Client: The target is the MADS-box protein AGL24 from Arabidopsis thaliana.

Target sequence: MAREKIRIKKIDNITARQVTFSKRRRGIFKKADELSVLCDADVALIIFSATGKLFEFSSSRMRDILGRYSLHASNINKLMDPPSTHLRLENCNLSRLSKEVEDKTKQLRKLRGEDLDGLNLEELQRLEKLLESGLSRVSEKKGECVMSQIFSLEKRGSELVDENKRLRDKLETLERAKLTTLKEALETESVTTNVSSYDSGTPLEDDSDTSLKLGLPSWE

Starting binder: DDVEVEVTVTVNGQPVDLDQDEDGITLSYNGVTMHVDNPDIGELIFSLLDFLGEILRKFNEPLFLEAIRYSDDPDDNLYVAIIIIR

This is the structural model for those sequences.
């Protein structure tokens, strides 16, 4: 059994380090996924920082992979002492993940207003402040959505008003053209002294600009 | 600057050799070798995945990998576990 000490390059620039690590983590997980498919194997990759950040990839359910690994590791390492860093890391990760799931589950229940009987006043006050902060952020987002809908409706209403005006102006233009044509016909008939009958008894019932009633002009 | 990392790579409990010189790191197991040119931590993880993939292709064995990174910077200790089971 060999625990090897090697030296690797340090990523020195804090900003470049964070961007580089995030990009590399995505690539590493993609590579692990490709390996799983290419080799028809279960792959789990766990990255855990001293700051408590956990990043993980698994080609199948992590629980199943870790269970299979624990069985294999137990069978292989029964006669191989001392304990390896490999075994310590796996046990730490399993214990930490189990505890984190338990803690998160309890936290979620309390956020839903469950299991509050065990909380003291200080804990209740902290939970209240957390919920108030969350509600404020949700309310802000809701207000943004409502304002967006109001602006959309106001824009549509303005467009409809403009279209209505356009249609009314067009109708007035047609009515004026109709009256001008009629006036010219009457003047032509008078000049030639020929008798020509006009039927001008058509009623006009057109009214407001919003009416669906398309009436004929009413002379009478 | 460099950072020191402790690495353990095993295949069914048998160690994979890691040898480092000024040109980089050479991984070897049972006739399979790979050279990695002075990697950072991300490149090291990529290379380990490639190497273990080659072992998977050549041999019908489960693989267990543990890479532990120790640093003189207490704020940047990183633990990595790679588990491959077929």
């Amino acid at each position: 059994m060999a625990r090897e000490k090697i030296r690797i390059k340090k990523i020195d620039n804090i900003t470049a380090r964070q961007v580089t690590f995030s990009k590399r983590r995505r690539g590493i997980f993609k590579k692990a996924d490709e390996l799983s498919v290419l080799c028809d194997a279960d792959v789990a990759l766990i990255i855990f920082s001293a700051t408590g950040k956990l990043f993980e990839f698994s080609s199948s359910r992590m629980r199943d992979i870790l269970g299979r690994y624990s069985l294999h590791a137990s069978n292989i390492n029964k006669l191989m002492d001392p304990p390896s860093t490999h075994l310590r890391l796996e046990n730490c990760n399993l214990s930490r993940l189990s505890k984190e799931v338990e803690d998160k589950t309890k936290q979620l229940r309390k956020l839903r207003g469950e299991d509050l009987d065990g909380l003291n006043l200080e804990e209740l006050q902290r939970l209240e402040k957390l919920l108030e902060s969350g509600l404020s952020r949700v309310s802000e987002k809701k207000g943004e959505c409502v304002m967006s809908q109001i602006f959309s409706l106001e824009k549509r209403g303005s467009e409809l008003v403009d279209e209505n005006k356009r249609l009314r102006d067009k109708l007035e233009t047609l009515e004026r053209a109709k009256l001008t044509t009629l006036k010219e016909a009457l003047e032509t008939e008078s000049v030639t002294t020929n008798v020509s009958s006009y039927d001008s008894g058509t009623p006009l019932e057109d009214d407001s600009d919003t009416s669906l009633k398309l009436g004929l002009p009413s002379w009478e | 600057d460099d950072v020191e990392v402790e690495v353990t790579v095993t295949v069914n409990g048998q160690p994979v050799d890691l040898d480092q010189d000024e040109d980089g790191i050479t991984l070897s197991y049972n006739g399979v070798t790979m050279h990695v040119d002075n990697p950072d931590i991300g490149e090291l993880i990529f290379s380990l995945l490639d190497f273990l993939g080659e072992i998977l292709r050549k041999f019908n064995e489960p693989l267990f990998l543990e890479a532990i990174r120790y640093s003189d910077d207490p704020d940047d200790n990183l633990y990595v576990a790679i588990i491959i089971i077929r």

All structures here are modelled, and all effects on binding are predicted from them, not measured.

What does changing the binder by D1S do?

Consultant: The prediction is about the same. Serine keeps the backbone hydrogen bond to target K10 and adds a bond to target D12, while binder D2 loses one to target R7. The starting design remains the baseline.

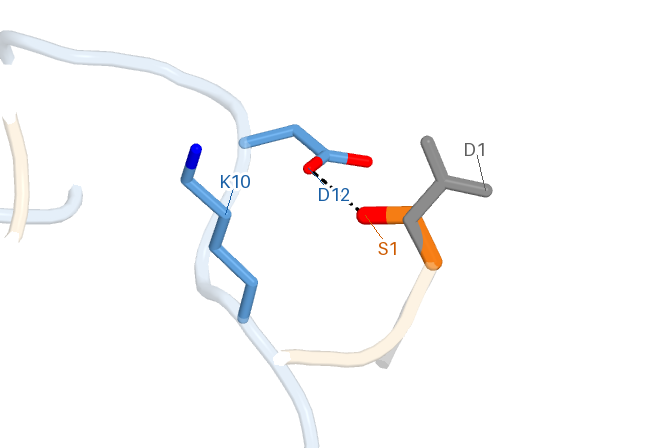
D1S is shown with target K10 and D12, the old side chain in gray, the new in orange and target residues in blue. Dashes in these pictures mark polar contacts in a single prediction; a bond that most other predictions lack is treated as absent in the text.

Client: And V3S/S71D/N77D?

Consultant: This design ties with the baseline. S3 still pairs with the backbone of target I8 but gives up valine's packing there. Binder position 71 has no steady contact either way, and D77 preserves the backbone bond to target A50.

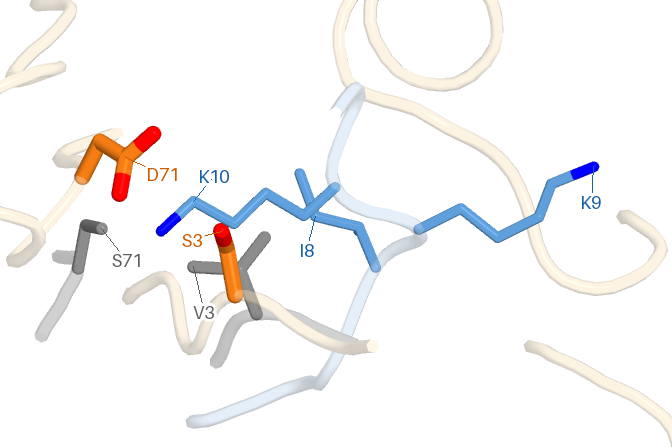
V3S and S71D are shown with target I8, K9 and K10.

Client: What about N38D?

Consultant: There is no clear predicted difference. Both residues only graze target K9, and the new negative charge forms no steady salt bridge with it.

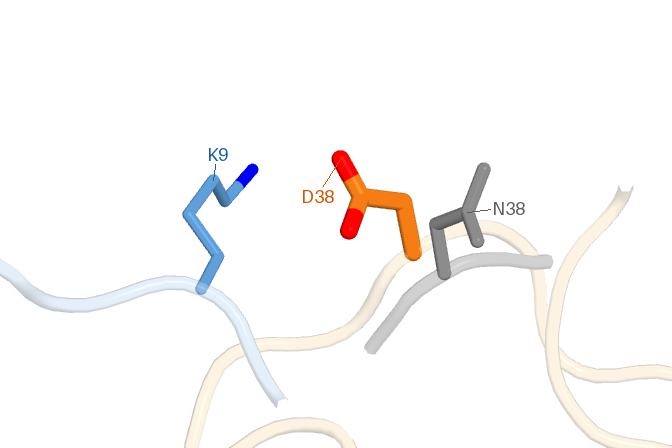
N38D appears beside target K9.

Client: How does V7H fare?

Consultant: It comes out level. Histidine retains valine's backbone bond to target E4 and contact with target I6, and also rests against target E4. Nearby, a salt bridge to target K5 appears as one to target R3 disappears.

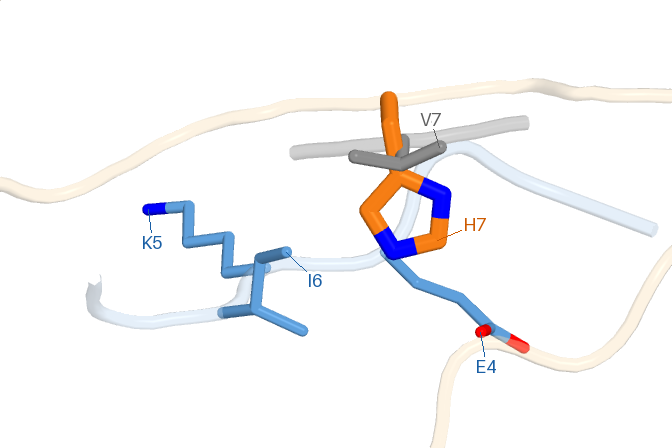
V7H is drawn with target E4, K5 and I6.

Client: What happens with L78F?

Consultant: Predicted binding hardly moves. Leucine touches target I47 and S49, whereas the larger ring keeps only S49, so extra bulk brings no extra packing here.

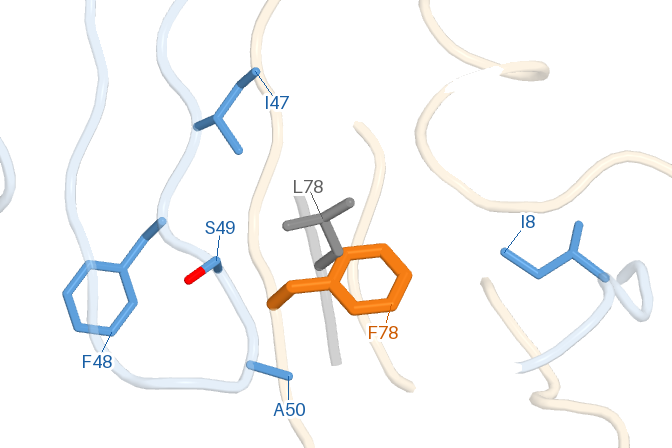
L78F is shown with target I47, F48 and S49.

Client: And A81R?

Consultant: That gives a slight predicted gain and becomes the baseline. The backbone bond to target I46 stays, while alanine's contact with target L89 gives way to a hydrogen bond from the long arginine to target Y69. Binder E66 also engages that tyrosine, and binder Y70 meets target R3, so the benefit may be spread out.

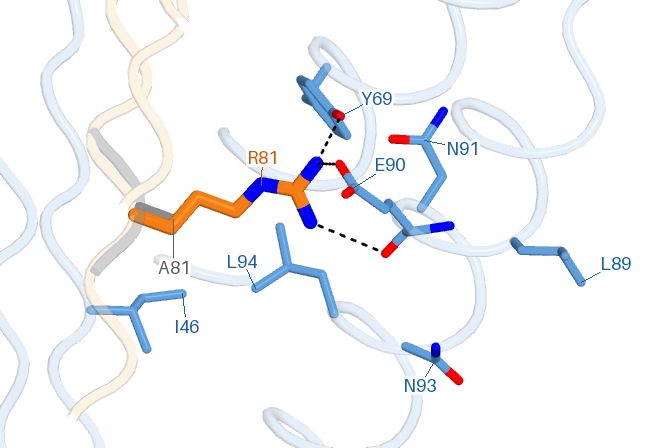
A81R appears with target I46, Y69 and L89.

Client: What does R81K do from there?

Consultant: It matches the baseline in silico, so R81 stays. Lysine keeps the backbone bond and touches target L97 instead of bonding to target Y69. That suggests arginine's hydrogen bond is dispensable.

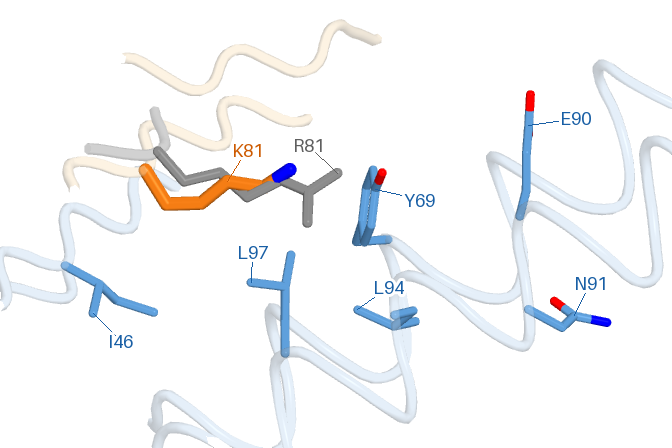
R81K is drawn with target I46, Y69 and L97.

Client: How about R57I/P74Q/I85L?

Consultant: Neither a gain nor a loss is predicted. Binder position 57 still only brushes target C39, and 74 has no steady partner. L85 loses target H72 but keeps the backbone bond to target D42 and hydrophobic contact with target R68 and Y69.

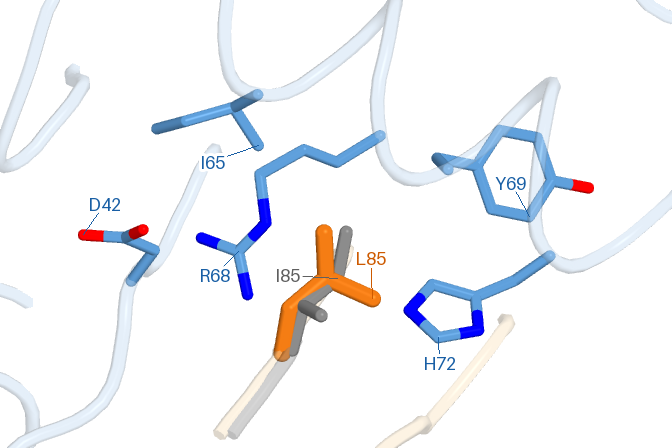
I85L is shown with target D42, R68, Y69 and H72.

Client: And T8V/E43G/F64R?

Consultant: The design finishes about even. V8 settles against target R3, and glycine replaces a glutamate that only skims the target in this baseline. R64 keeps phenylalanine's contacts with target Y69 and H72, perhaps through its long stem, but loses I76.

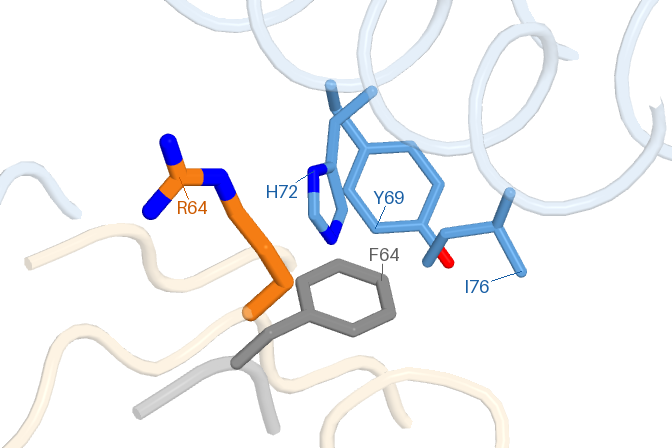
F64R appears with target Y69, H72 and I76.

Client: What comes of E6Q?

Consultant: Modelled binding is essentially unchanged. The salt bridge to target R3 becomes a hydrogen bond, and contact with target K5 persists, so a neutral polar group seems adequate.

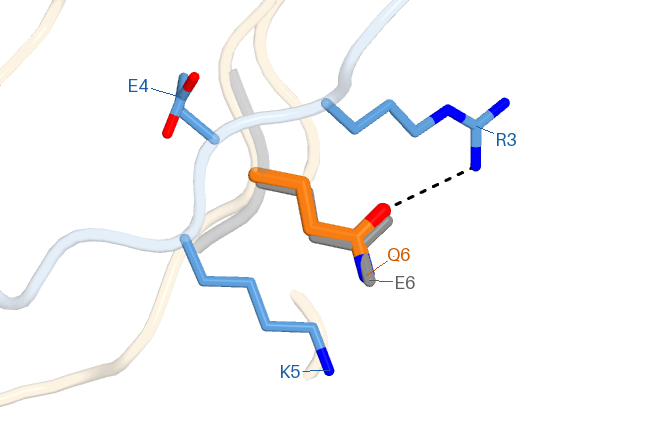
E6Q is drawn with target R3, E4 and K5.

Client: What about I85N?

Consultant: It is predicted to bind more weakly and is dropped. Asparagine holds the backbone bond to target D42 and the contact with R68, but loses target Y69 and H72. The leucine design also loses H72 without penalty, so the likelier cost is the missing hydrophobic contact with Y69.

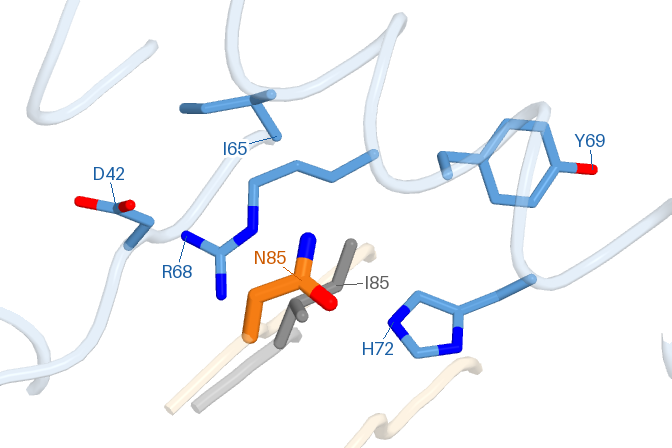
I85N is shown with target D42, R68, Y69 and H72.

Client: How does D1Y/R81Y/R86L compare?

Consultant: It underperforms in silico. Both tyrosines keep their backbone bonds, and Y1 leans on target K10. Y81 trades the hydrogen bond to target Y69 for contacts with target F48, T85 and L89, while L86 touches target A41 as arginine does. Binder V5 and L18 both lose their packing against target I6, which may matter, but no single change can be blamed.

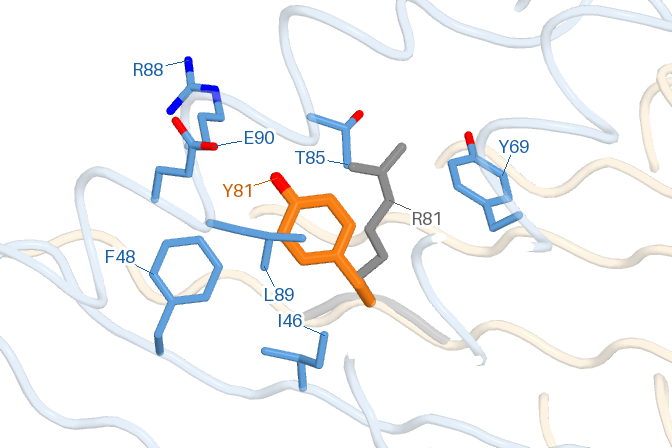
R81Y appears with target F48, Y69, T85 and L89.

Client: And D1Q/P39D/I41L?

Consultant: The prediction shows a draw. Q1 removes a negative charge near target D12 and lies against target K10, but D39 loses proline's backbone bond to target K9. L41 preserves the contact with target I8. These effects may offset one another.

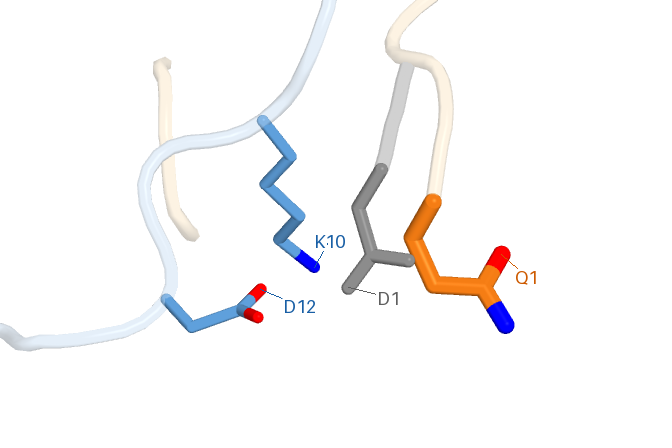
D1Q is drawn with target K10 and D12.

Client: What does E6D do?

Consultant: It is predicted to bind about as well as the baseline. The shorter acid still touches target K5 but no longer bridges to target R3. As with glutamine, that salt bridge looks optional.

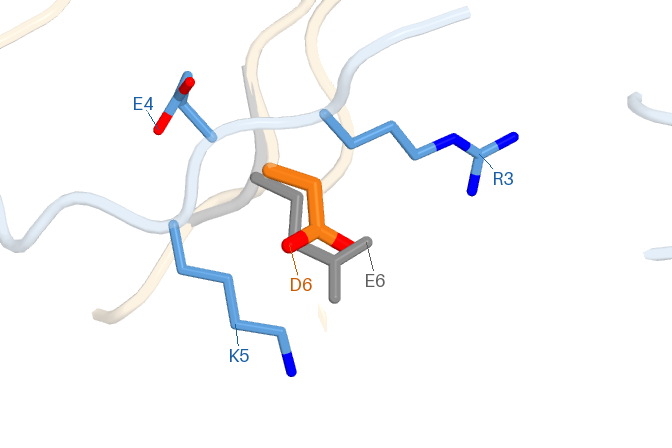
E6D is shown with target R3, E4 and K5.

Client: How about D1L/L18Y/R86I?

Consultant: This one comes out behind in the prediction. L1 keeps the backbone bond to target K10, Y18 adds a bond to the backbone of target K5, and I86 swaps contact with target A41 for a backbone bond to target R68. Binder Q20 loses target I6, but the contacts give no clear cause. Both designs that make binder R86 hydrophobic fall behind, though neither isolates that change.

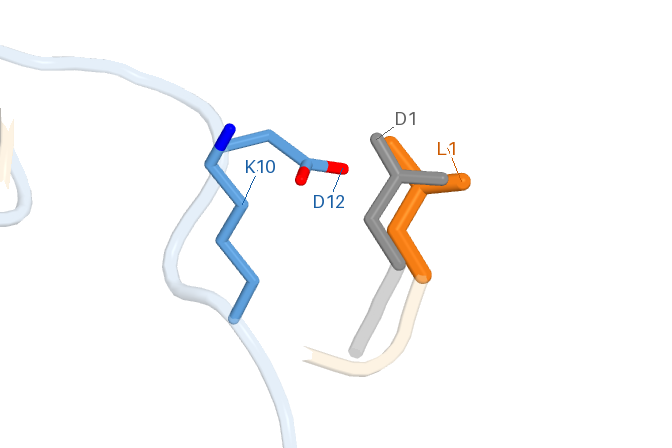
D1L appears with target K10 and D12.

Client: And V3E/F46E/F64L?

Consultant: It is predicted to bind more tightly, and all three changes join R81 in the baseline. E3 keeps its backbone pairing and contact with the positive target K10, and adds packing against target I8. E46 gives up the ring's contacts with target G27 and K31, keeps I28, and forms a salt bridge with target R24. L64 holds target Y69 and H72 but loses I76 in this model. Acids plausibly suit this basic part of the target, though the credit cannot be divided.

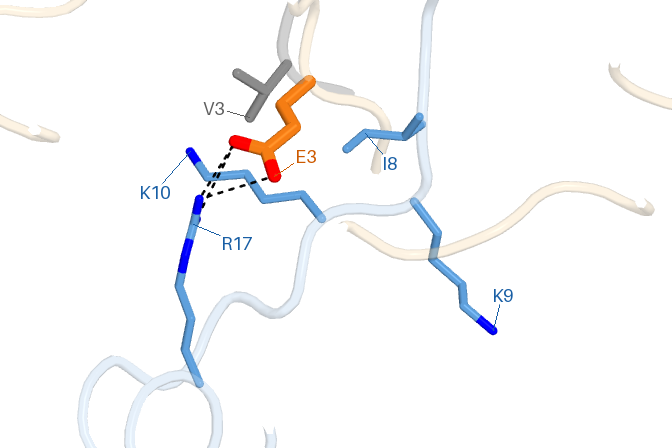
V3E is drawn with target I8, K9, K10 and R17.

Client: What does D1S do on this baseline?

Consultant: It comes out slightly ahead in the prediction and is carried forward. Serine keeps the backbone bond to target K10 and replaces a like-charge encounter with target D12 by a hydrogen bond. The same bond brings no gain in the starting design, so the benefit seems to depend on context, perhaps on having the acidic binder E3 nearby.

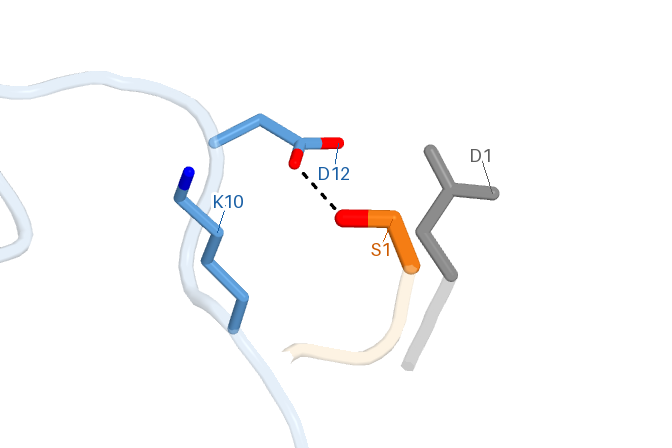
D1S is shown with target K10 and D12.

Client: What about T8S?

Consultant: It makes little predicted difference, and T8 stays. Serine maintains contact with target M1 and adds a hydrogen bond to the backbone of target A2, while some packing against target R3 and K9 is lost elsewhere.

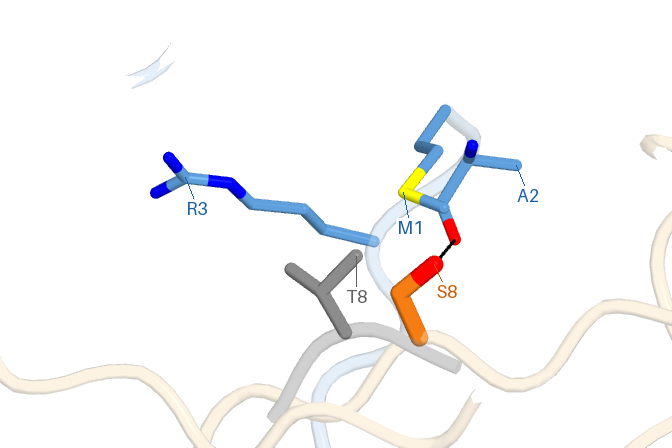
T8S appears with target M1, A2 and R3.

Client: And D2E?

Consultant: The two designs are comparable in silico, so D2 stays. The longer glutamate turns a glancing contact into a salt bridge with target R7, but binder D40 loses its bridge to target R24, possibly cancelling any benefit.

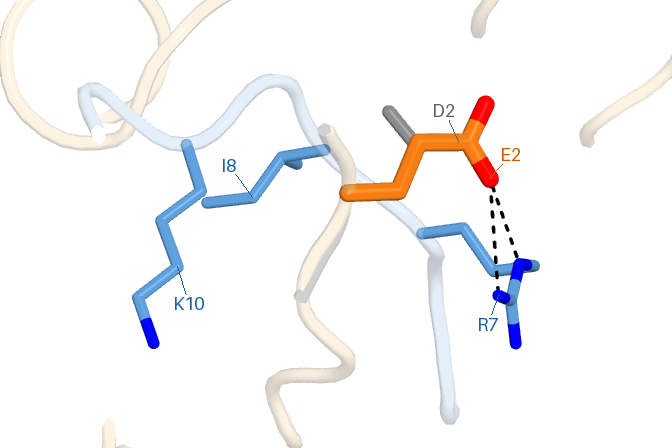
D2E is drawn with target R7, I8 and K10, with the old binder laid onto the new pose.

Client: Which design is best overall?

Consultant: The one carrying D1S/V3E/F46E/F64L/A81R. It is predicted to bind far better than the start, and its interface is modelled with confidence.

Its sequence: SDEEVEVTVTVNGQPVDLDQDEDGITLSYNGVTMHVDNPDIGELIESLLDFLGEILRKFNEPLLLEAIRYSDDPDDNLYVRIIIIR

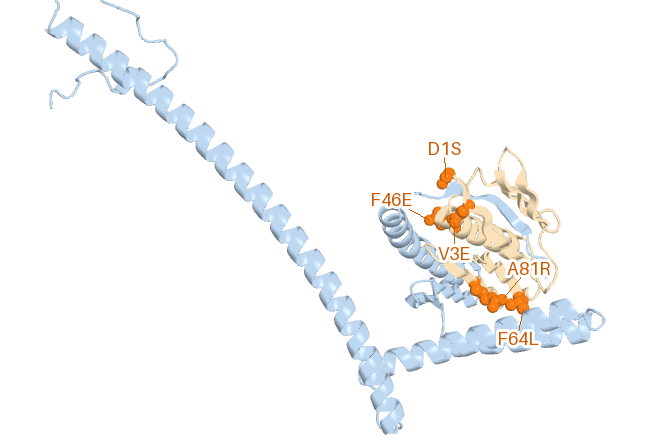
The whole final complex shows the target in pale blue and the binder in pale orange, with side chains that differ from the start as orange spheres.

Client: So what does this target want from a binder?

Consultant: The predictions favor two binder strands paired with the target's backbone, plus a helix. Binder positions 1, 3, 5 and 7 pair with target K10, I8, I6 and E4, while hydrophobic binder V5, V7 and L18 cover target I6. Binder positions 79, 81, 83 and 85 pair with target F48, I46, A44 and D42. From the helix, binder I41, I45, L49 and L56 supply nonpolar side chains for a surface that includes target F21, I28 and L35.

Around that core, they favor acids at binder positions 3 and 46, near target K10 and R24, with leucine at 64, though these are supported only as a set. They lean slightly toward serine at 1 in that setting, and toward a long basic residue at 81. Binder position 85 appears to need a hydrophobic side chain, such as isoleucine or leucine, against target Y69.

They argue against asparagine at 85 and, less certainly, against combining bulky hydrophobic residues at binder positions 1 and 86. An extra hydrogen bond or salt bridge at the edge of the interface often leaves predicted binding unchanged.